The target was the bacterial ATP-dependent Clp protease adapter protein ClpS.

Target sequence: MGASTSTIQKTRVKVKEPKRYKVIMHNDDFTSMEFVIFVLMNIFNKNEMEANDLMMKVHKGGSAIVGTYSYDIAKSKMEKTTALARQEGFPFKVTIEVV

Starting nanobody, numbered sequentially rather than by an antibody scheme: EVQLVESGGGVVQPGGSLRLSCAASGFTFSNYYMSWVRQAPGKGPEWVSSISPSGSGTYYADSVKGRFTISRDNSKNTLYLQMNSLRPEDTALYYCAREEYIGPGAIDKSSQGTLVTVSS

In silico complex, binder last:
């Protein structure tokens, strides 16, 4: 008469790594390069070389990932960038996307 | 008014070298990205290289990496393209362009370009 070995059923709390969001800049024919460099350096904390590289990826590749953040930070940076762009009259498109 | 004048083209043998110049006037040259664009016979325009306003960032099409070097002298309002190890497929009319917007630029129709012919 064998004792039933109960399987230890761990209630695994899914430890959800917080989702990461990539921020994507998209090119257009009206937003100045100077504005995008300013945003990359001052909102996304890029140095001059990094900002130049990213701006060129947007320019030649149509879009580029400029940072990866938690949702709240990605959204805040997207919204701040968009507000600044509209103040300057630029149609600059910035999106966020889950990684 | 914005003026861009290219020079330095010519006929050279494969493996040869040329240095193109672009004299800029009518704008604050040091504030702008500058590019070289070429157009081969029967083809559309092809981006070759770009350089950041300070000269710290240089960028190249894959077809020219390691052979071409873009540079600028902001004190002389002049853009350069050093072309080494030239190949027949580099034969084209070369234009410089001022870049202002994050979308693709167009060739400045007011410039003549400078012709590079690579043939034996």
């Amino acid at each position: 008469m064998g004792a039933s070995t109960s399987t230890i059923q761990k209630t695994r709390v899914k430890v959800k790594e917080p989702k990461r969001y990539k921020v994507i800049m998209h090119n257009d024919d009206f937003t100045s390069m100077e504005f995008v460099i300013f945003v990359l350096m001052n909102i996304f904390n890029k140095n001059e070389m990094e900002a130049n590289d990213l701006m060129m990826k947007v320019h030649k590749g149509g879009s580029a990932i400029v940072g990866t953040y938690s949702y709240d930070i990605a959204k805040s940076k997207m919204e701040k960038t968009t507000a600044l762009a509209r103040q300057e009259g630029f149609p600059f498109k910035v999106t966020i996307e889950v990684v | 008014e914005v003026q861009l004048v290219e020079s330095g083209g010519g006929v050279v043998q494969p493996g040869g070298s040329l240095r193109l110049s672009c004299a800029a006037s009518g704008f604050t040259f040091s504030n702008y990205y500058m590019s070289w664009v070429r157009q081969a016979p029967g083809k559309g325009p092809e981006w070759v290289s770009s350089i950041s306003p300070s000269g710290s960032g240089t960028y190249y099409a894959d077809s020219v990496k390691g052979r071409f070097t873009i540079s600028r002298d902001n004190s002389k309002n002049t853009l350069y393209l050093q072309m080494n190890s030239l190949r027949p497929e580099d034969t084209a009319l070369y234009y410089c362009a001022r870049e202002e917007y994050i979308g693709p630029g167009a060739i400045d129709k007011s410039s003549q370009g400078t012709l590079v012919t690579v043939s034996s």

Every structure and binding outcome described here was computed, and none was measured.

## Trial 1: position 33

The replacement was the binder's tyrosine 33 to tryptophan, and the predicted effect was a tighter hold on the target. Tyr33 had rested against the target's Met33, Met55 and Met56 and hydrogen-bonded to its Asn52. Trp33 lay against all four without that bond, and the binder's Tyr59 lost a bond to the Asn52 backbone. The larger ring probably covered the nonpolar methionines well enough to outweigh both losses. This variant became the current lead.

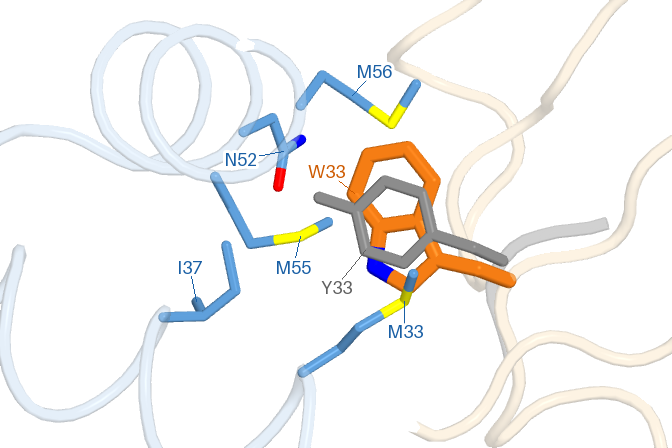
Tyrosine 33 (old side chain, gray) to tryptophan (new, orange), with target Met33, Asn52, Met55 and Met56 in blue. Only one of the repeated predictions is pictured each time, with dashes for its possible hydrogen bonds; the description keeps to bonds found in a majority of the models.

## Trial 2: positions 33 and 103

Changing tryptophan 33 to isoleucine and glycine 103 to tyrosine made predicted binding far weaker. The variant could not be placed reliably on the target. Isoleucine removed the broad ring from the methionine patch, while tyrosine may have crowded the spot where the Gly103 backbone had bonded to the target's Asp28 and His59. Either could have been responsible.

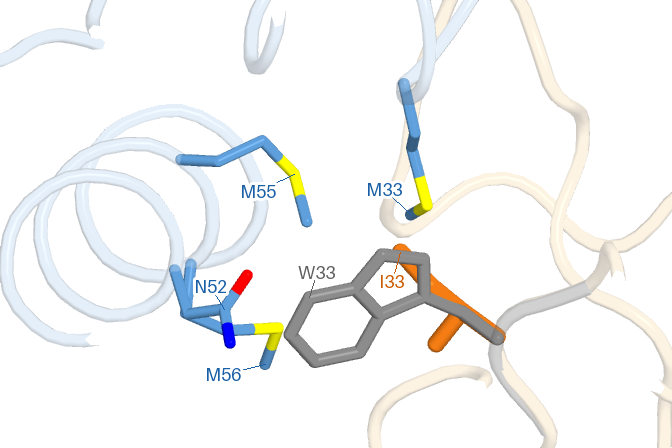
Tryptophan 33 to isoleucine, overlaid on the earlier pose, with target Met33, Asn52, Met55 and Met56.

## Trial 3: positions 99 and 101

Relative to the current lead, glutamate 99 to arginine with tyrosine 101 to phenylalanine greatly weakened the modelled association. The contacts did not explain this: binder residue 99 still met the target's Met33, and residue 101 its Asp29 and Phe30. The charge reversal was the more drastic change, but its effect could not be separated from the loss of tyrosine's hydroxyl.

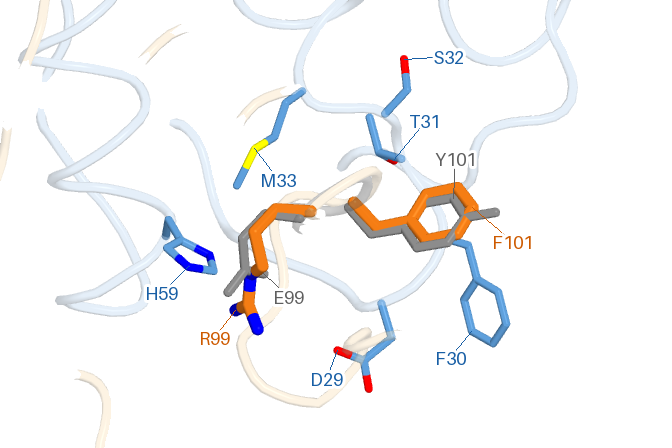
Glutamate 99 to arginine and tyrosine 101 to phenylalanine, with target Asp29, Phe30, Met33 and His59.

## Trial 4: position 52

After serine 52 to leucine, the interface was predicted to be much less stable. Serine had only grazed the target's Asn52, whereas leucine pressed against it. The binder's Glu99 gained a hydrogen bond to target His59 and a salt bridge to Lys60, but binder Tyr59 lost its bond to the target's Asp53 backbone. The extra bulk may have shifted the binder into a poorer fit despite the new contacts.

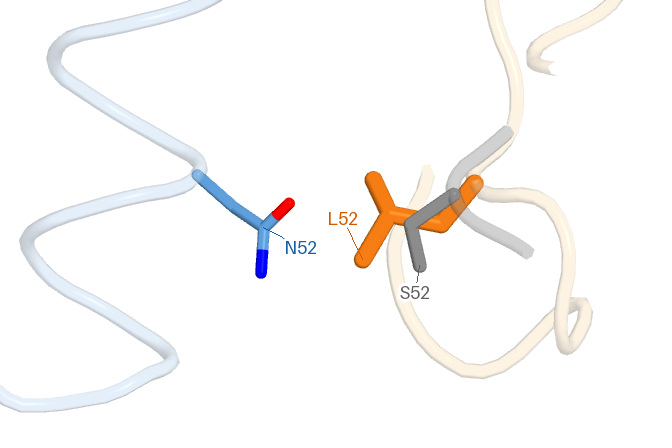
Serine 52 to leucine, with target Asn52.

## Trial 5: position 50

The serine 50 to arginine variant was set against the current lead, and its computed binding was far inferior. Ser50 had sat against the target's Met56, but arginine yielded no dependable bound arrangement. A long, positively charged side chain may have been hard to accommodate beside that methionine and the target's similarly charged Lys60.

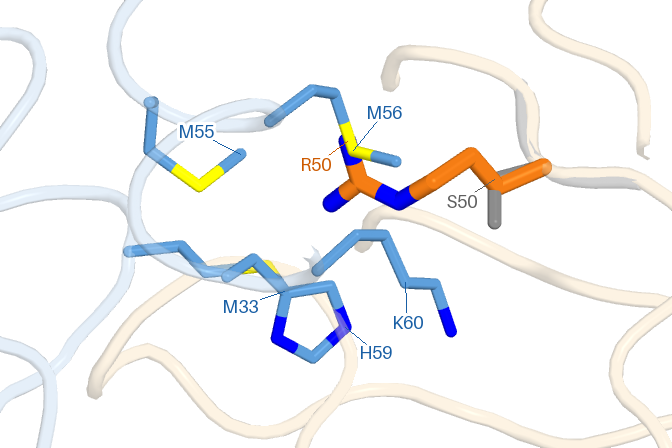
Serine 50 to arginine, overlaid on the earlier pose, with target Met56, His59 and Lys60.

## Trial 6: positions 33 and 59

The replacements were tryptophan 33 back to tyrosine and tyrosine 59 to arginine, and the predicted hold was far looser. How this variant would sit on the target was uncertain. The binder's Tyr59 had lain across target Asn52, Asp53 and Met56, hydrogen-bonding to both the backbone and side chain of Asp53. Since Tyr33 had supported an interface in the starting design, suspicion fell on Arg59, although it was not tested alone.

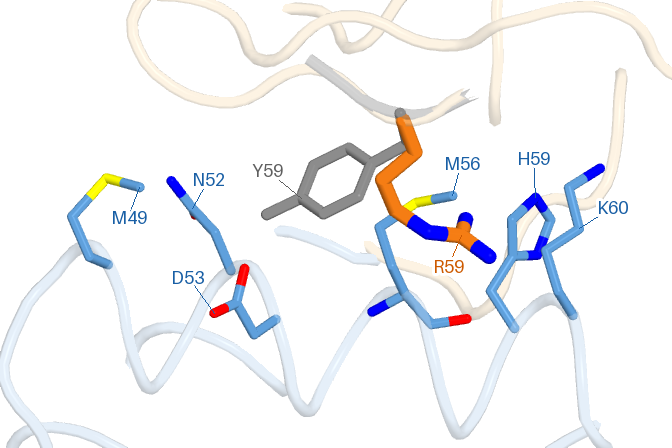
Tyrosine 59 to arginine, overlaid on the earlier pose, with target Asn52, Asp53 and Met56.

## Trial 7: positions 59 and 104

Tyrosine 59 to histidine with proline 104 to alanine made modelled binding much weaker. The new histidine retained only the contact with target Met56, losing Asn52 and Asp53. Ala104 gained a backbone hydrogen bond to target Asp29, which proline had merely brushed. Histidine was probably too short to stand in for tyrosine, though removing the rigid proline could also have loosened the binder's loop.

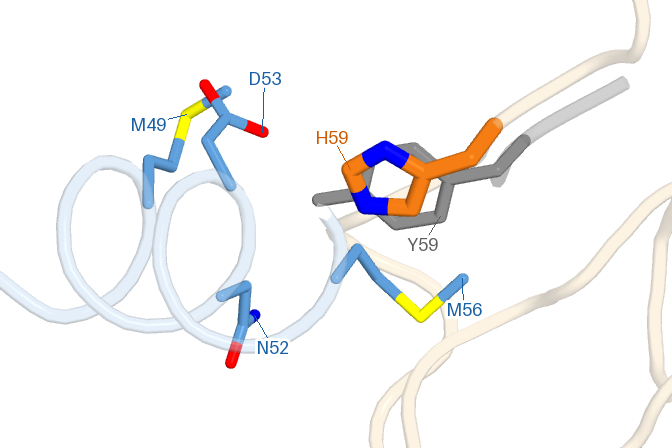
Tyrosine 59 to histidine, with target Met49, Asn52, Asp53 and Met56.

## Trial 8: position 59

Compared with the current lead, tyrosine 59 to asparagine sharply weakened the predicted association. No well-defined complex emerged. This single replacement isolated the importance of the binder's Tyr59. Asparagine can form hydrogen bonds, but it presumably lacked the reach and flat surface to bond to target Asp53 while covering Asn52 and Met56.

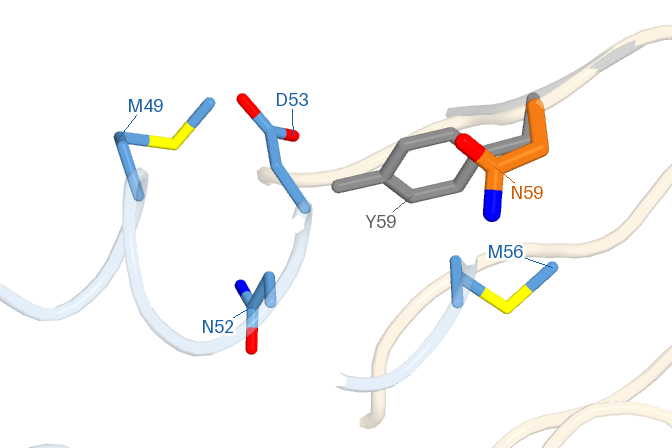
Tyrosine 59 to asparagine, overlaid on the earlier pose, with target Asn52, Asp53 and Met56.

## Trial 9: position 50

With serine 50 changed to lysine, the interface was expected to be far less stable. Serine had fitted against target Met56, whereas the lysine variant had no trustworthy placement. The resemblance to the arginine result suggested that length combined with positive charge suited this site poorly.

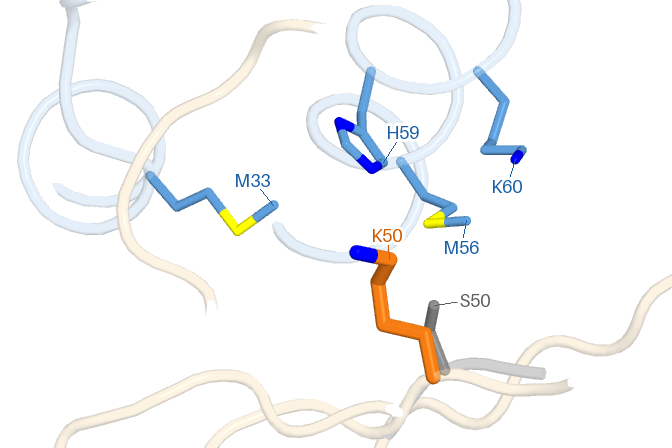
Serine 50 to lysine, with target Met33, Met56, His59 and Lys60.

## Trial 10: position 101

Set against the current lead, the tyrosine 101 to tryptophan variant showed inferior predicted binding. Tryptophan kept tyrosine's contacts with target Asp29 and Phe30 and added Thr31 and Ser32, so the contacts alone did not account for the decline. Perhaps this largely polar target loop offered little reward for a bigger hydrophobic ring.

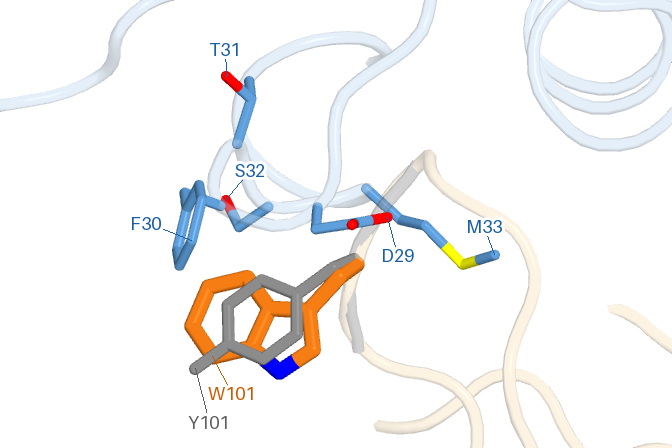
Tyrosine 101 to tryptophan, with target Asp29, Phe30, Thr31 and Ser32.

## Trial 11: positions 100, 101 and 102

The replacements were glutamate 100 to arginine, tyrosine 101 to valine and isoleucine 102 to lysine. The computed hold was far looser, and the binder's position was unresolved. This stretch had made backbone-to-backbone hydrogen bonds with target Thr31 and Met33, with Ile102 nestled among the target's Met33, Val36 and Phe92. Placing a charge in that nonpolar pocket was a likely cost, but all three replacements may have contributed.

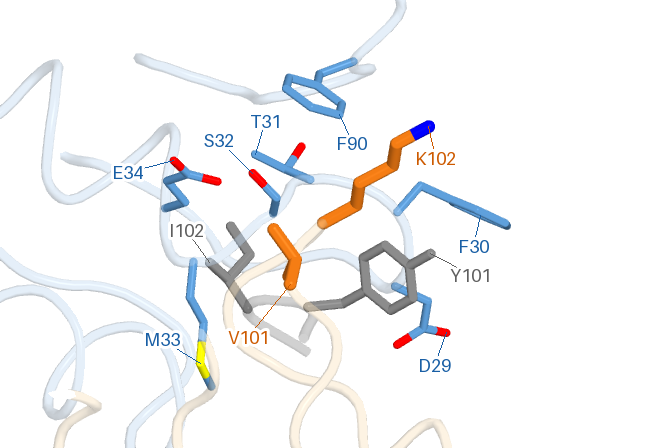
Isoleucine 102 to lysine and tyrosine 101 to valine, overlaid on the earlier pose, with target Asp29, Phe30, Thr31 and Met33.

## Trial 12: position 102

Isoleucine 102 to lysine alone made predicted binding far weaker. Again no reliable complex was obtained, so this replacement was sufficient to disrupt the modelled interface. Isoleucine had touched target Asn27, Asp28 and Thr31 as well as the three nonpolar residues. Lysine probably fitted that pocket less snugly, and burying its charge would have meant stripping away water.

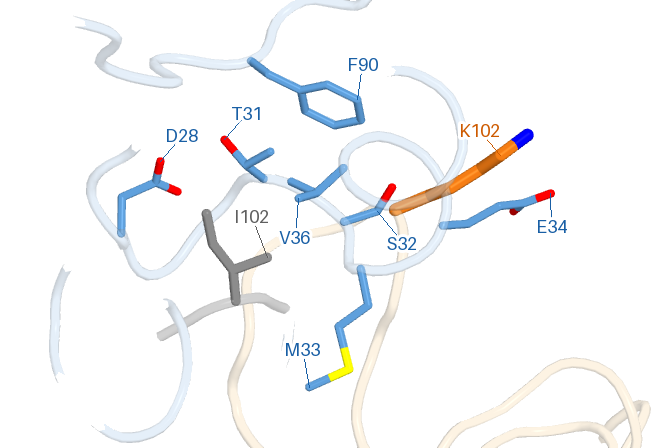
Isoleucine 102 to lysine, overlaid on the earlier pose, with target Asp28, Thr31, Met33 and Val36.

## Trial 13: positions 33, 56 and 101

After tryptophan 33 to alanine, serine 56 to asparagine and tyrosine 101 to isoleucine, the modelled interface was much less stable. Ala33 still touched target Met33 and Met56 but no longer reached Asn52 or Met55. Binder residue 56 remained peripheral, and Ile101 added a contact with target Thr31. Elsewhere, hydrogen bonds appeared to target Glu34 and Lys60, while binder Tyr59 lost part of its grip. Removing the tryptophan ring was a plausible cause, though not an isolated one.

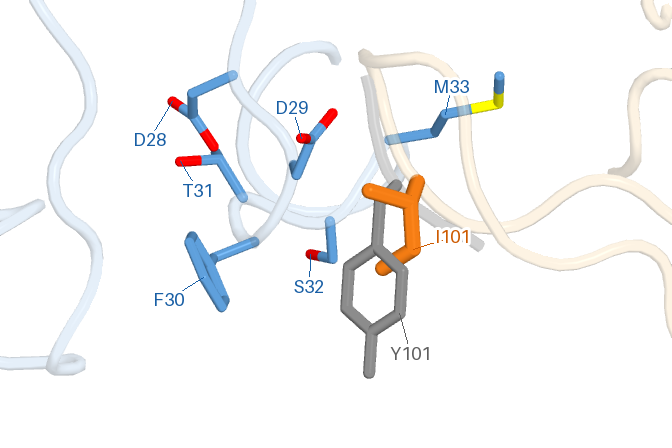
Tyrosine 101 to isoleucine, with target Asp29, Phe30 and Thr31.

## Trial 14: positions 100, 101 and 106

A variant combining glutamate 100 to lysine, tyrosine 101 to arginine and alanine 106 to serine was compared with the current lead, and its predicted binding was superior. Lys100 preserved the backbone bond to target Met33, Arg101 still lay against Asp29 and Phe30, and Ser106 made faint new contact with the target's Met33 and His59. Binder Glu99 gained a hydrogen bond to that histidine. Binder Ile102 gained packing against target Met55 and His59 but lost its Met33 contact and its bond to His59, while Ser50 eased away from target Met56.

The more positive loop may have complemented the target's acidic Asp28 and Asp29, although no salt bridge appeared and no single replacement could be credited. All three joined Trp33 in the current lead.

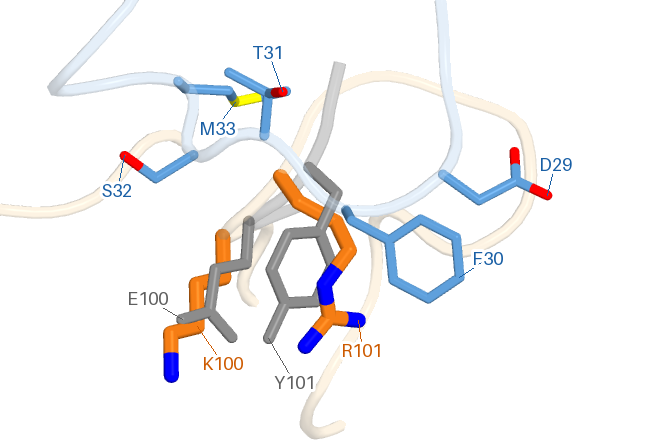
Glutamate 100 to lysine and tyrosine 101 to arginine, with target Asp29, Phe30 and Met33.

## Trial 15: position 31

Relative to the current lead, asparagine 31 to serine left the predicted association about the same. Neither side chain made lasting contact with the target, which probably explained the indifference. Asn31 was retained.

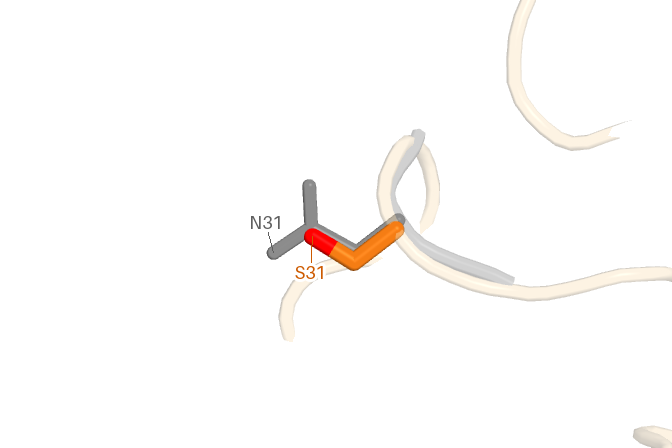
Asparagine 31 to serine, with no target residue close enough to draw.

## Trial 16: positions 50 and 56

The replacements were serine 50 to glutamine and serine 56 to arginine, and the predicted hold was tighter. Both serines had only skimmed the target. Gln50 now leaned on target Met56, and Arg56 formed a salt bridge with target Glu48, although binder Glu99 lost its bond to His59. Neutral glutamine may have filled space without the charge of arginine or lysine at position 50, while Arg56 had an acidic partner. Their contributions were not separated, and both were kept.

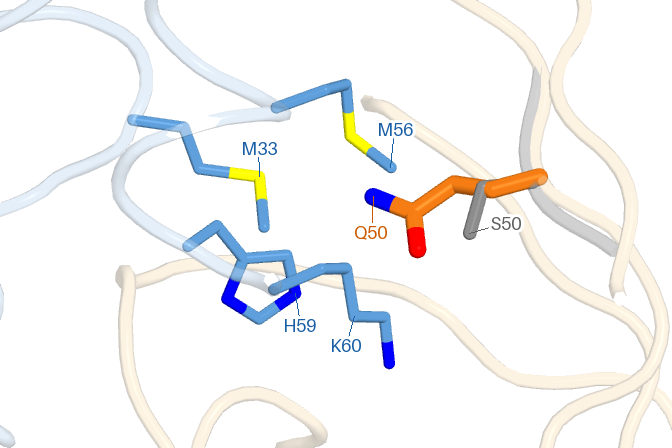
Serine 50 to glutamine, with target Met33, Met56, His59 and Lys60.

## The resulting design and what the predictions favored

The best design carried Trp33, Gln50, Arg56, Lys100, Arg101 and Ser106, and was predicted to bind far better than the starting nanobody.

Final sequence: EVQLVESGGGVVQPGGSLRLSCAASGFTFSNYWMSWVRQAPGKGPEWVSQISPSGRGTYYADSVKGRFTISRDNSKNTLYLQMNSLRPEDTALYYCAREKRIGPGSIDKSSQGTLVTVSS

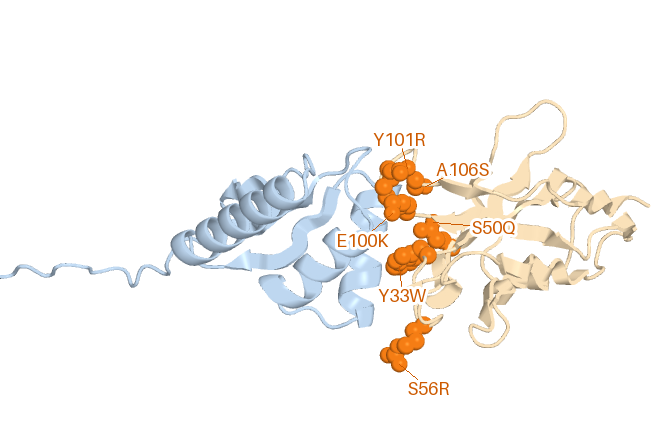
The whole final complex, with the target pale blue, the binder pale orange and the replaced side chains as orange spheres.

Against the target's methionine-rich helical surface, the predictions favored two aromatic binder residues: tryptophan at 33 to cover the methionines, and tyrosine at 59 to combine packing with hydrogen bonds to Asp53. A neutral glutamine at 50 and an arginine at 56, facing target Glu48, were favored as a pair. Binder Trp47 and Ser54 also contacted the target but were never varied.

Along the target loop from Asn27 to Ser32, they favored keeping the binder's hydrophobic Ile102 in the adjoining pocket, flanked by the backbone bonds of residue 100 and Gly103. Positive side chains at 100 and 101 did well in combination with Ser106.

The predictions argued against lysine at 102, arginine or lysine at 50, leucine at 52, tryptophan at 101 and giving up Tyr59. With less certainty, because the evidence came from combined replacements, they also discouraged a nonaromatic residue at 33, charge reversal at 99 and bulk at 103.